Reading a nanobody interface one swap at a time

The target is methylated-DNA--[protein]-cysteine S-methyltransferase from Actinomycetota: MRVTRHAYEVDGWGVGELWIGDGRVVVAHDPPSAAASIPATAPRPETAPKGTPGAPTETLAMKSRREENGLVPELVQRLHRYFAGEPVSFADVPLDEEWGSPFRAALAGALRSVPWGQTVSYGELSARAGRQRAARAAGTFCAENRFSLFLPCHRVVSAGGIGGYGELGTEYKRRLLALEGTTL

The starting binder is a nanobody of 121 residues: QVQLVESGGRLVQTGGSLRLSCAASGDTSSITRSGWFRQAPGKEREFVAAIMSRSTKKYYADSVAGRFTISRDNAKNTVALQMNSLKPEDTAIYYCAAKVRLEDGGFYTYWGQGTQVTVSS

The site spans the target's strand residues M1, V3, R5, W19 and V27, the acidic loop residues D96 and E98, and a region containing A143, R146 and E167. The nanobody's CDR2 loop and nearby framework meet the strands and the acidic loop, while CDR3 reaches A143 and E167. Numbering runs sequentially along each chain, without an antibody scheme.

All structures and binding effects here come from prediction, and none has been measured. Swaps always name binder residues. Each trial is compared with the baseline, the best design up to that point, which changes only when a trial improves on it.

What happens with T56R in CDR2 and G105S in CDR3? The pair is predicted to bind far worse. The backbone of binder T56 hydrogen-bonds to target E98, whereas arginine finds no lasting partner and the binder shifts. Position 105 only grazes target A143 either way. The lost bond is a plausible cause, though the swaps are not tested separately.

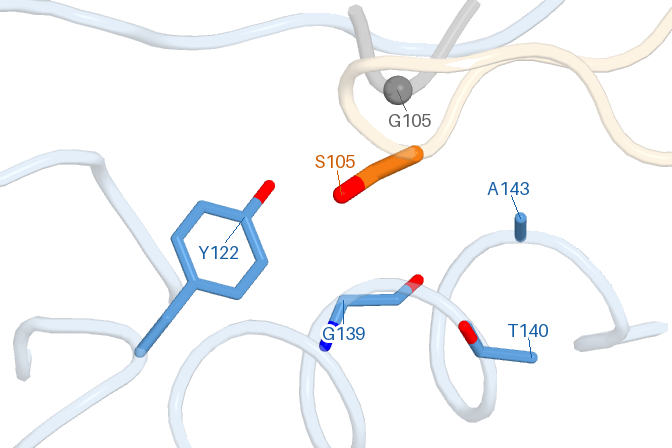
G105S near target T140 and A143, with the old side chain gray, the new one orange and target residues blue. Dashes in these pictures mark polar contacts in a single prediction; the text follows the consensus of the predictions, so the two can differ.

How does S55G+Y59E, both in CDR2, fare? It is predicted to be strongly deleterious. In the baseline, binder S55 hydrogen-bonds to target E98, and binder Y59 lies against target M1, V3, V27 and D96, hydrogen-bonding to the last. The variant has no reliable placement, so its contacts cannot be read. Removing a hydroxyl and trading a ring for an acid beside D96 could both hurt.

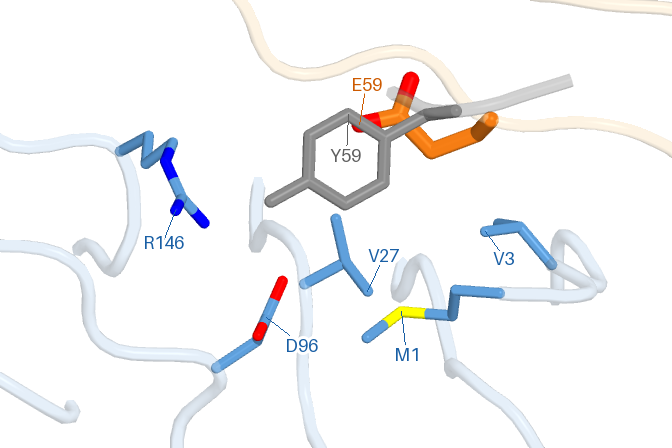
Y59E with target M1, V3, V27 and D96.

What about S55F+G105K? This design is predicted to bind worse. Phenylalanine rests against target E98, W99 and G100 but cannot make serine's hydrogen bond. Lysine loses even the faint touch of target A143, and the pose moves. Added surface may be a poor substitute for a polar bond, but either swap could be responsible.

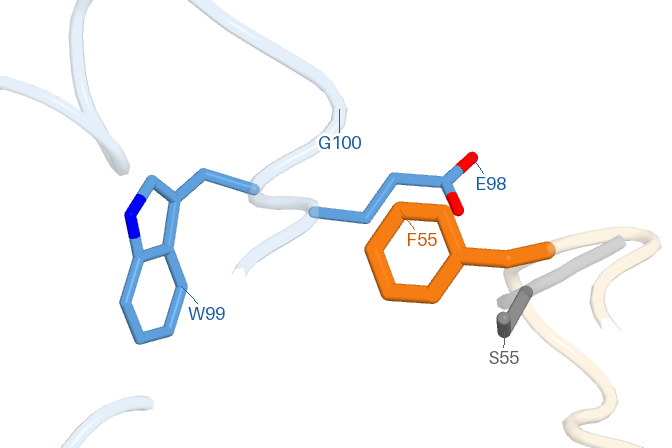
S55F with target E98, W99 and G100.

Does Y108F in CDR3 change anything? It is predicted to be neutral. The tyrosine only brushes target E167, and after a shift the phenylalanine's backbone hydrogen-bonds to that residue. The hydroxyl appears dispensable in this setting, and the starting design remains the baseline.

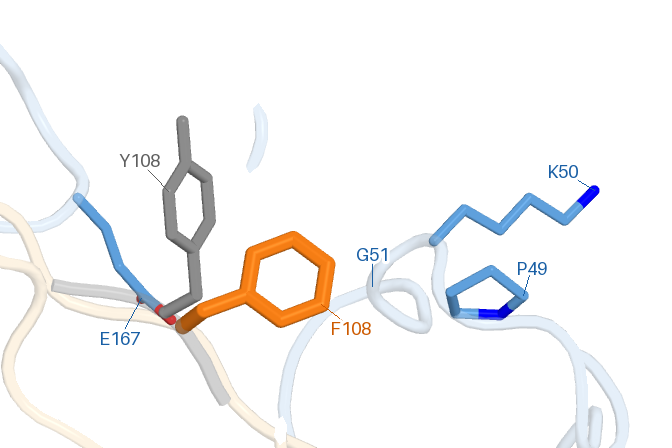
Y108F with target P49, K50, G51 and E167.

What comes of R33Y in CDR1 together with F107Y in CDR3? The combination is predicted to be deleterious. Binder position 33 gives up light contact with target A28 and D30, while the new tyrosine at 107 settles more closely against target G166 and E167. The binder shifts and its Y59 no longer rests against target D96. These mixed changes single out neither swap.

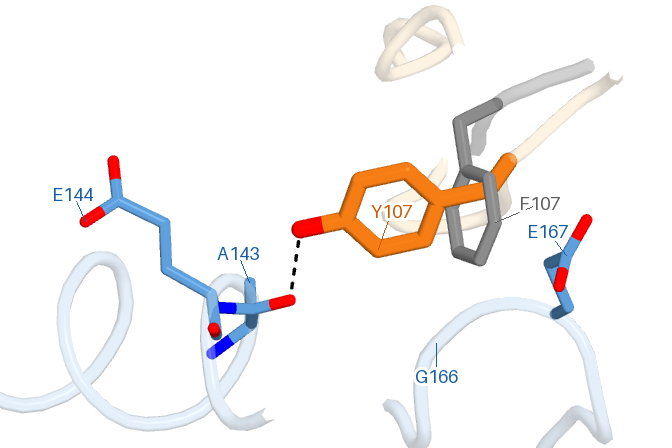
F107Y with target A143, G166 and E167, the old binder overlaid on the new pose.

And F107R on its own? It is predicted to bind better and becomes the baseline. Where phenylalanine skimmed target A143, G166 and E167, arginine lies along E167 and L168 and forms a main-chain hydrogen bond with E167. In the shifted pose, binder G105 also bonds to the backbone of target G169, although binder Y59 eases off target D96. A long, positive side chain plausibly suits this acidic spot.

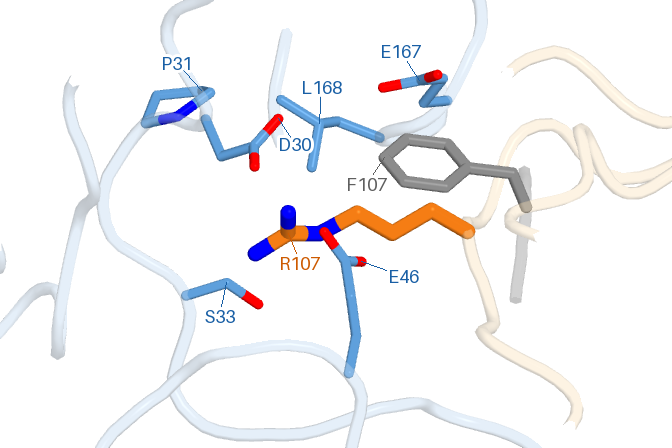
F107R with target D30, E167 and L168, the old binder overlaid on the new pose.

What does R54L do in CDR2? The design is predicted to bind far worse. Binder R54 forms a salt bridge with target E144 despite sitting near the like charge of target R104. Leucine still touches E144 but cannot pair with its charge, and the binder's Y59 and G105 lose hydrogen bonds to target R146 and G169 as the pose moves. The salt bridge seems to outweigh the nearby repulsion.

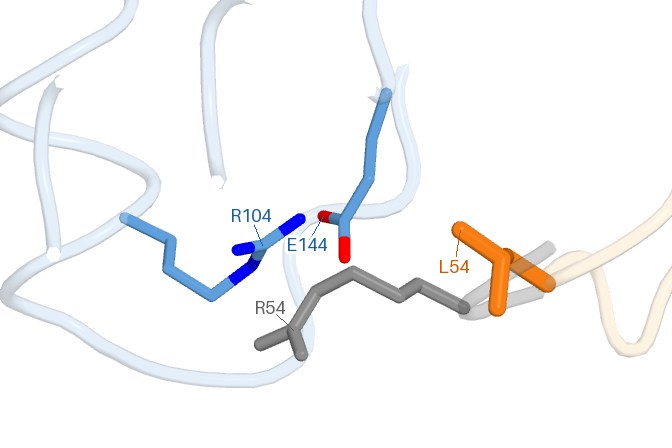
R54L with target R104 and E144.

How does R107K compare? It is predicted to be deleterious. Lysine stays against target E167 but hydrogen-bonds to the backbone of target A143 and N145, giving up arginine's main-chain bond to E167 and its contact with L168. The same bonds from binder Y59 and G105 disappear. Positive charge alone is apparently insufficient, and arginine's reach and flat tip may matter.

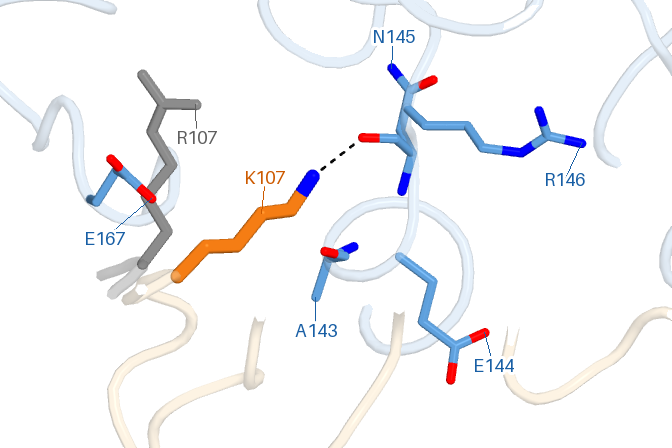
R107K with target A143, N145 and E167, the old binder overlaid on the new pose.

What follows from T56N in CDR2 plus K99Y in CDR3? The pair is predicted to bind much worse. Binder T56 now holds target E98 through both backbone and side chain, and asparagine keeps neither bond. Binder K99 has a salt bridge with target D30, while tyrosine merely grazes target W19. In the altered pose, binder R33 and M52 leave W19. A new salt bridge from binder K57 to target E98 apparently cannot offset these losses.

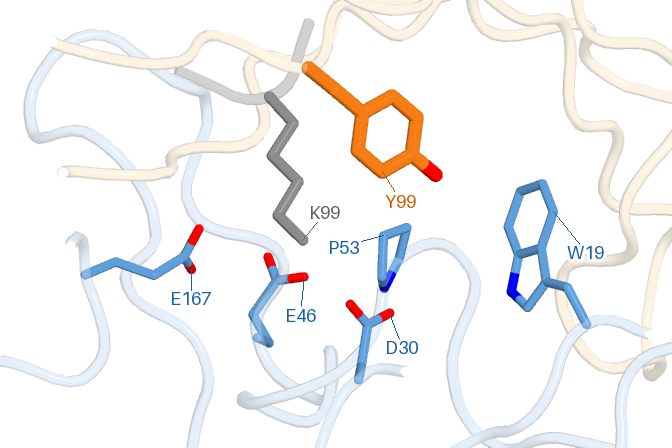
K99Y with target W19 and D30.

What is the effect of R33K? It is predicted to be strongly deleterious. In this baseline, binder R33 both lies against target W19 and forms a salt bridge with target D30, and lysine does neither. The binder shifts, its A50 and M52 leave W19, and its F47 leaves target R5. Arginine's broad, charged end probably serves an aromatic ring and an acid together in a way lysine cannot.

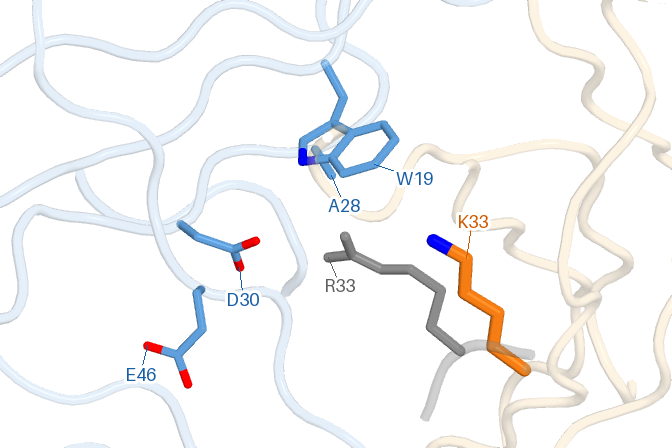
R33K with target W19, A28 and D30.

Where does D104G+Y108F, both in CDR3, lead? It is predicted to be beneficial, and both swaps join the baseline. The aspartate hardly met target G169, whereas glycine's backbone hydrogen-bonds to target S148. Position 108 goes from having no stable partner to resting against target W19. Binder L102 gains contact with target G166, while binder G105 loses its bond to target G169. Glycine may let the loop rearrange, but Y108F was tested alone only on an earlier baseline, so the credit stays with the pair.

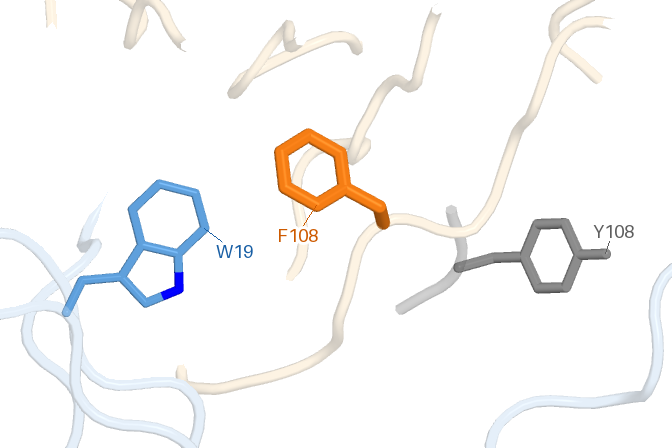
Y108F with target W19, the old binder overlaid on the new pose.

What about R54N+S55R, which moves an arginine one place along CDR2? This variant is predicted to bind far worse. Neither new residue keeps a steady contact, so the salt bridge to target E144 and the serine's bond to target E98 both vanish. Binder T56 also loses its backbone bond to E98. The loop's net charge is unchanged, which suggests that exact placement matters.

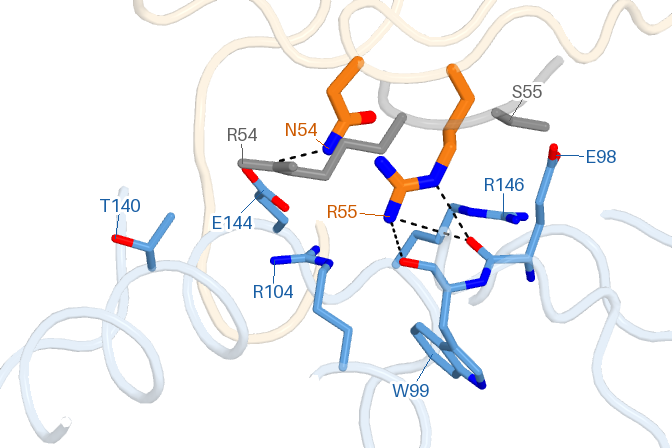
R54N+S55R with target E98, R104 and E144.

How does R33Y fare alone? It is predicted to bind worse. Tyrosine only skims target W19 and A28 and cannot keep the salt bridge to target D30. As the pose moves, binder A50 and M52 again leave W19. Neither a ring here nor the charge of lysine earlier seems to replace arginine, which offers both a flat face and a charge.

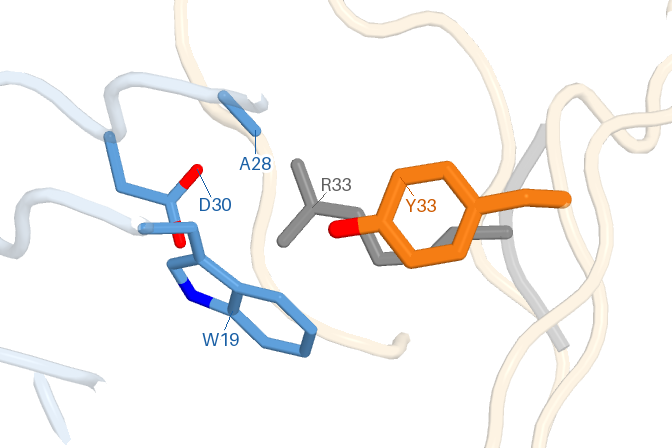
R33Y with target W19, A28 and D30.

What does E103S do in CDR3? It is predicted to bind better and is carried forward. The glutamate lay against target C142, A143 and Y165, while serine sits by target E167. In the new pose, binder V100 also meets E167, and binder K99 and K57 gain packing with target D30 and E98. Removing a negative charge near an acidic region may help the loop settle.

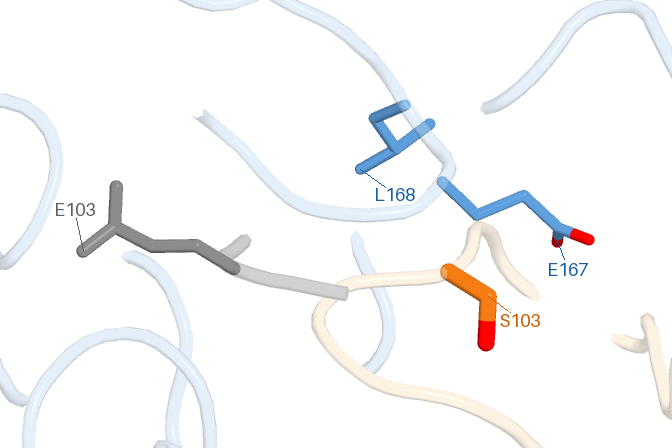
E103S with target E167 and L168, the old binder overlaid on the new pose.

What happens with L102F+G104Y in the same loop? The pair is predicted to be deleterious. Binder L102 nestles among target A143, C153, Y165 and G166, with main-chain bonds to E167 and L168. Phenylalanine gains a main-chain bond to A143 but loses C153 and the bond to L168. Tyrosine adds contact with target P31, Y165 and L168, yet the pose shifts and the contacts just gained by binder K57, K99 and V100 go. The added bulk may displace the loop, though neither swap is isolated.

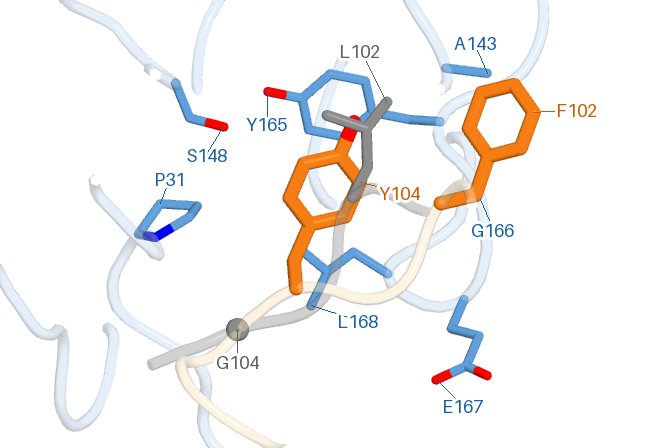
L102F+G104Y with target P31, A143, Y165 and L168.

How about S103L? It is predicted to bind worse. Leucine touches target E167 just as serine does, so the local contact explains little. Elsewhere, binder L102 loses target C153 and binder R107 no longer lies against E167. Since serine is predicted to outdo both glutamate and leucine, small size or neutral polarity probably matters here.

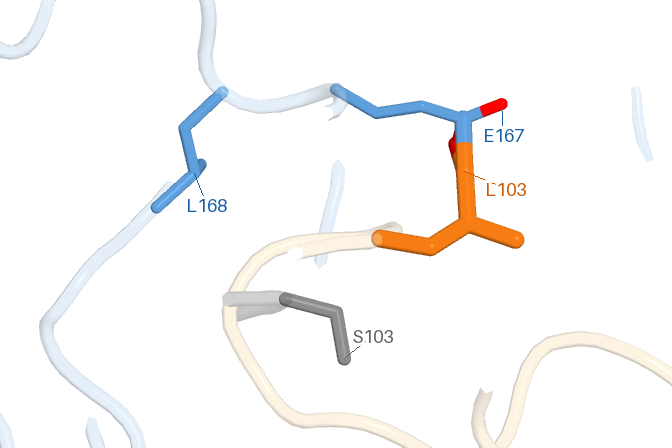
S103L with target E167 and L168.

What does F108N bring? The swap is predicted to be deleterious. Phenylalanine's contact with target W19 gives way to glancing touches of target A35 and E167, and the shifted binder loses packing at its K57, K99 and V100. A small amide is likely a poor partner for the tryptophan ring.

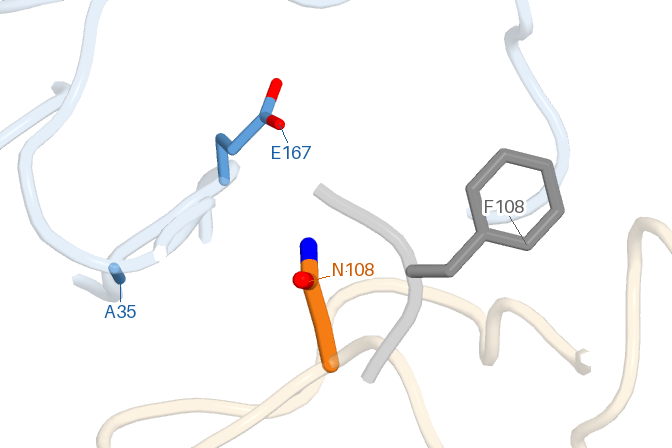
F108N with target A35 and E167, the old binder overlaid on the new pose.

What is the result of T109D in CDR3? It is predicted to leave binding about the same, and the baseline stands. Threonine hydrogen-bonds to target E167, whereas aspartate scarcely reaches it. Binder R107 also loses its salt bridge to E167, while framework residue F37 gains contact with target R5. The contacts do not clearly explain why these losses cost so little.

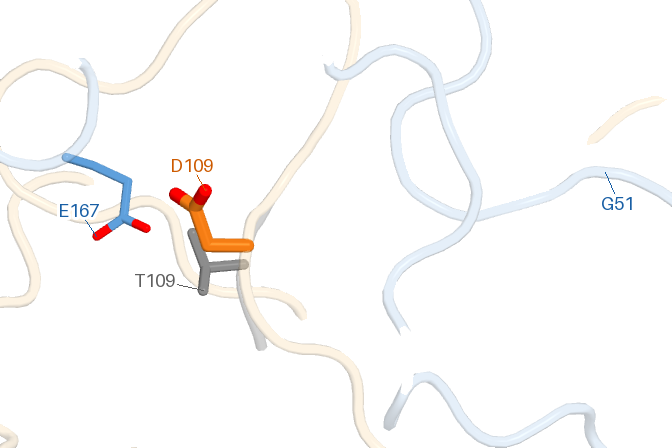
T109D with target G51 and E167.

The best design overall carries E103S+D104G+F107R+Y108F, all in CDR3. It has a confidently modelled interface and is predicted to bind far better than the start.

Its sequence is: QVQLVESGGRLVQTGGSLRLSCAASGDTSSITRSGWFRQAPGKEREFVAAIMSRSTKKYYADSVAGRFTISRDNAKNTVALQMNSLKPEDTAIYYCAAKVRLSGGGRFTYWGQGTQVTVSS

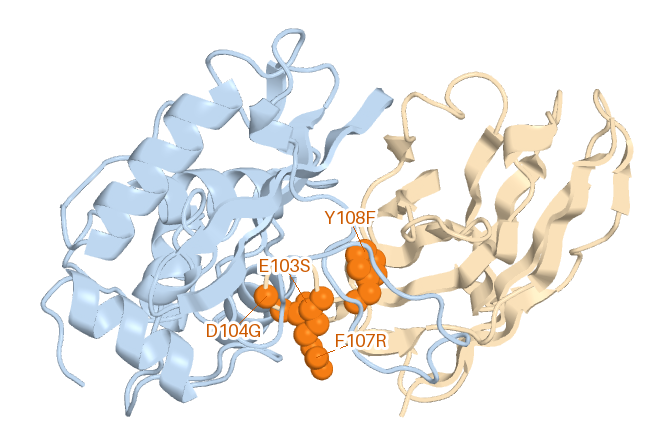
The final complex, with the target pale blue, the binder pale orange and side chains that differ from the start as orange spheres.

For this target, the predictions favor a binder that meets its acidic residues with precisely placed partners. Keep binder R33 against target W19 and D30, and binder R54 paired with target E144. Retain binder S55 and T56 for hydrogen bonds to target E98, binder K99 for target D30, and binder Y59 for the patch around target M1, V3 and V27, although these were changed only in pairs. The binder's K57 salt bridge to target D96 and its K58 and Y60 backbone bonds to the target's first strand also belong to the modelled interface but are untested.

In CDR3, the predictions favor serine at 103, arginine at 107 beside target E167, and an aromatic ring at 108 against target W19. Leucine at 102 and glycine at 104 are supported by paired swaps, while 109 tolerates either threonine or aspartate. They argue against substituting lysine for arginine at 33 or 107, removing the charge at 54, and crowding positions 102 to 104 with larger side chains, even when doing so adds local contact.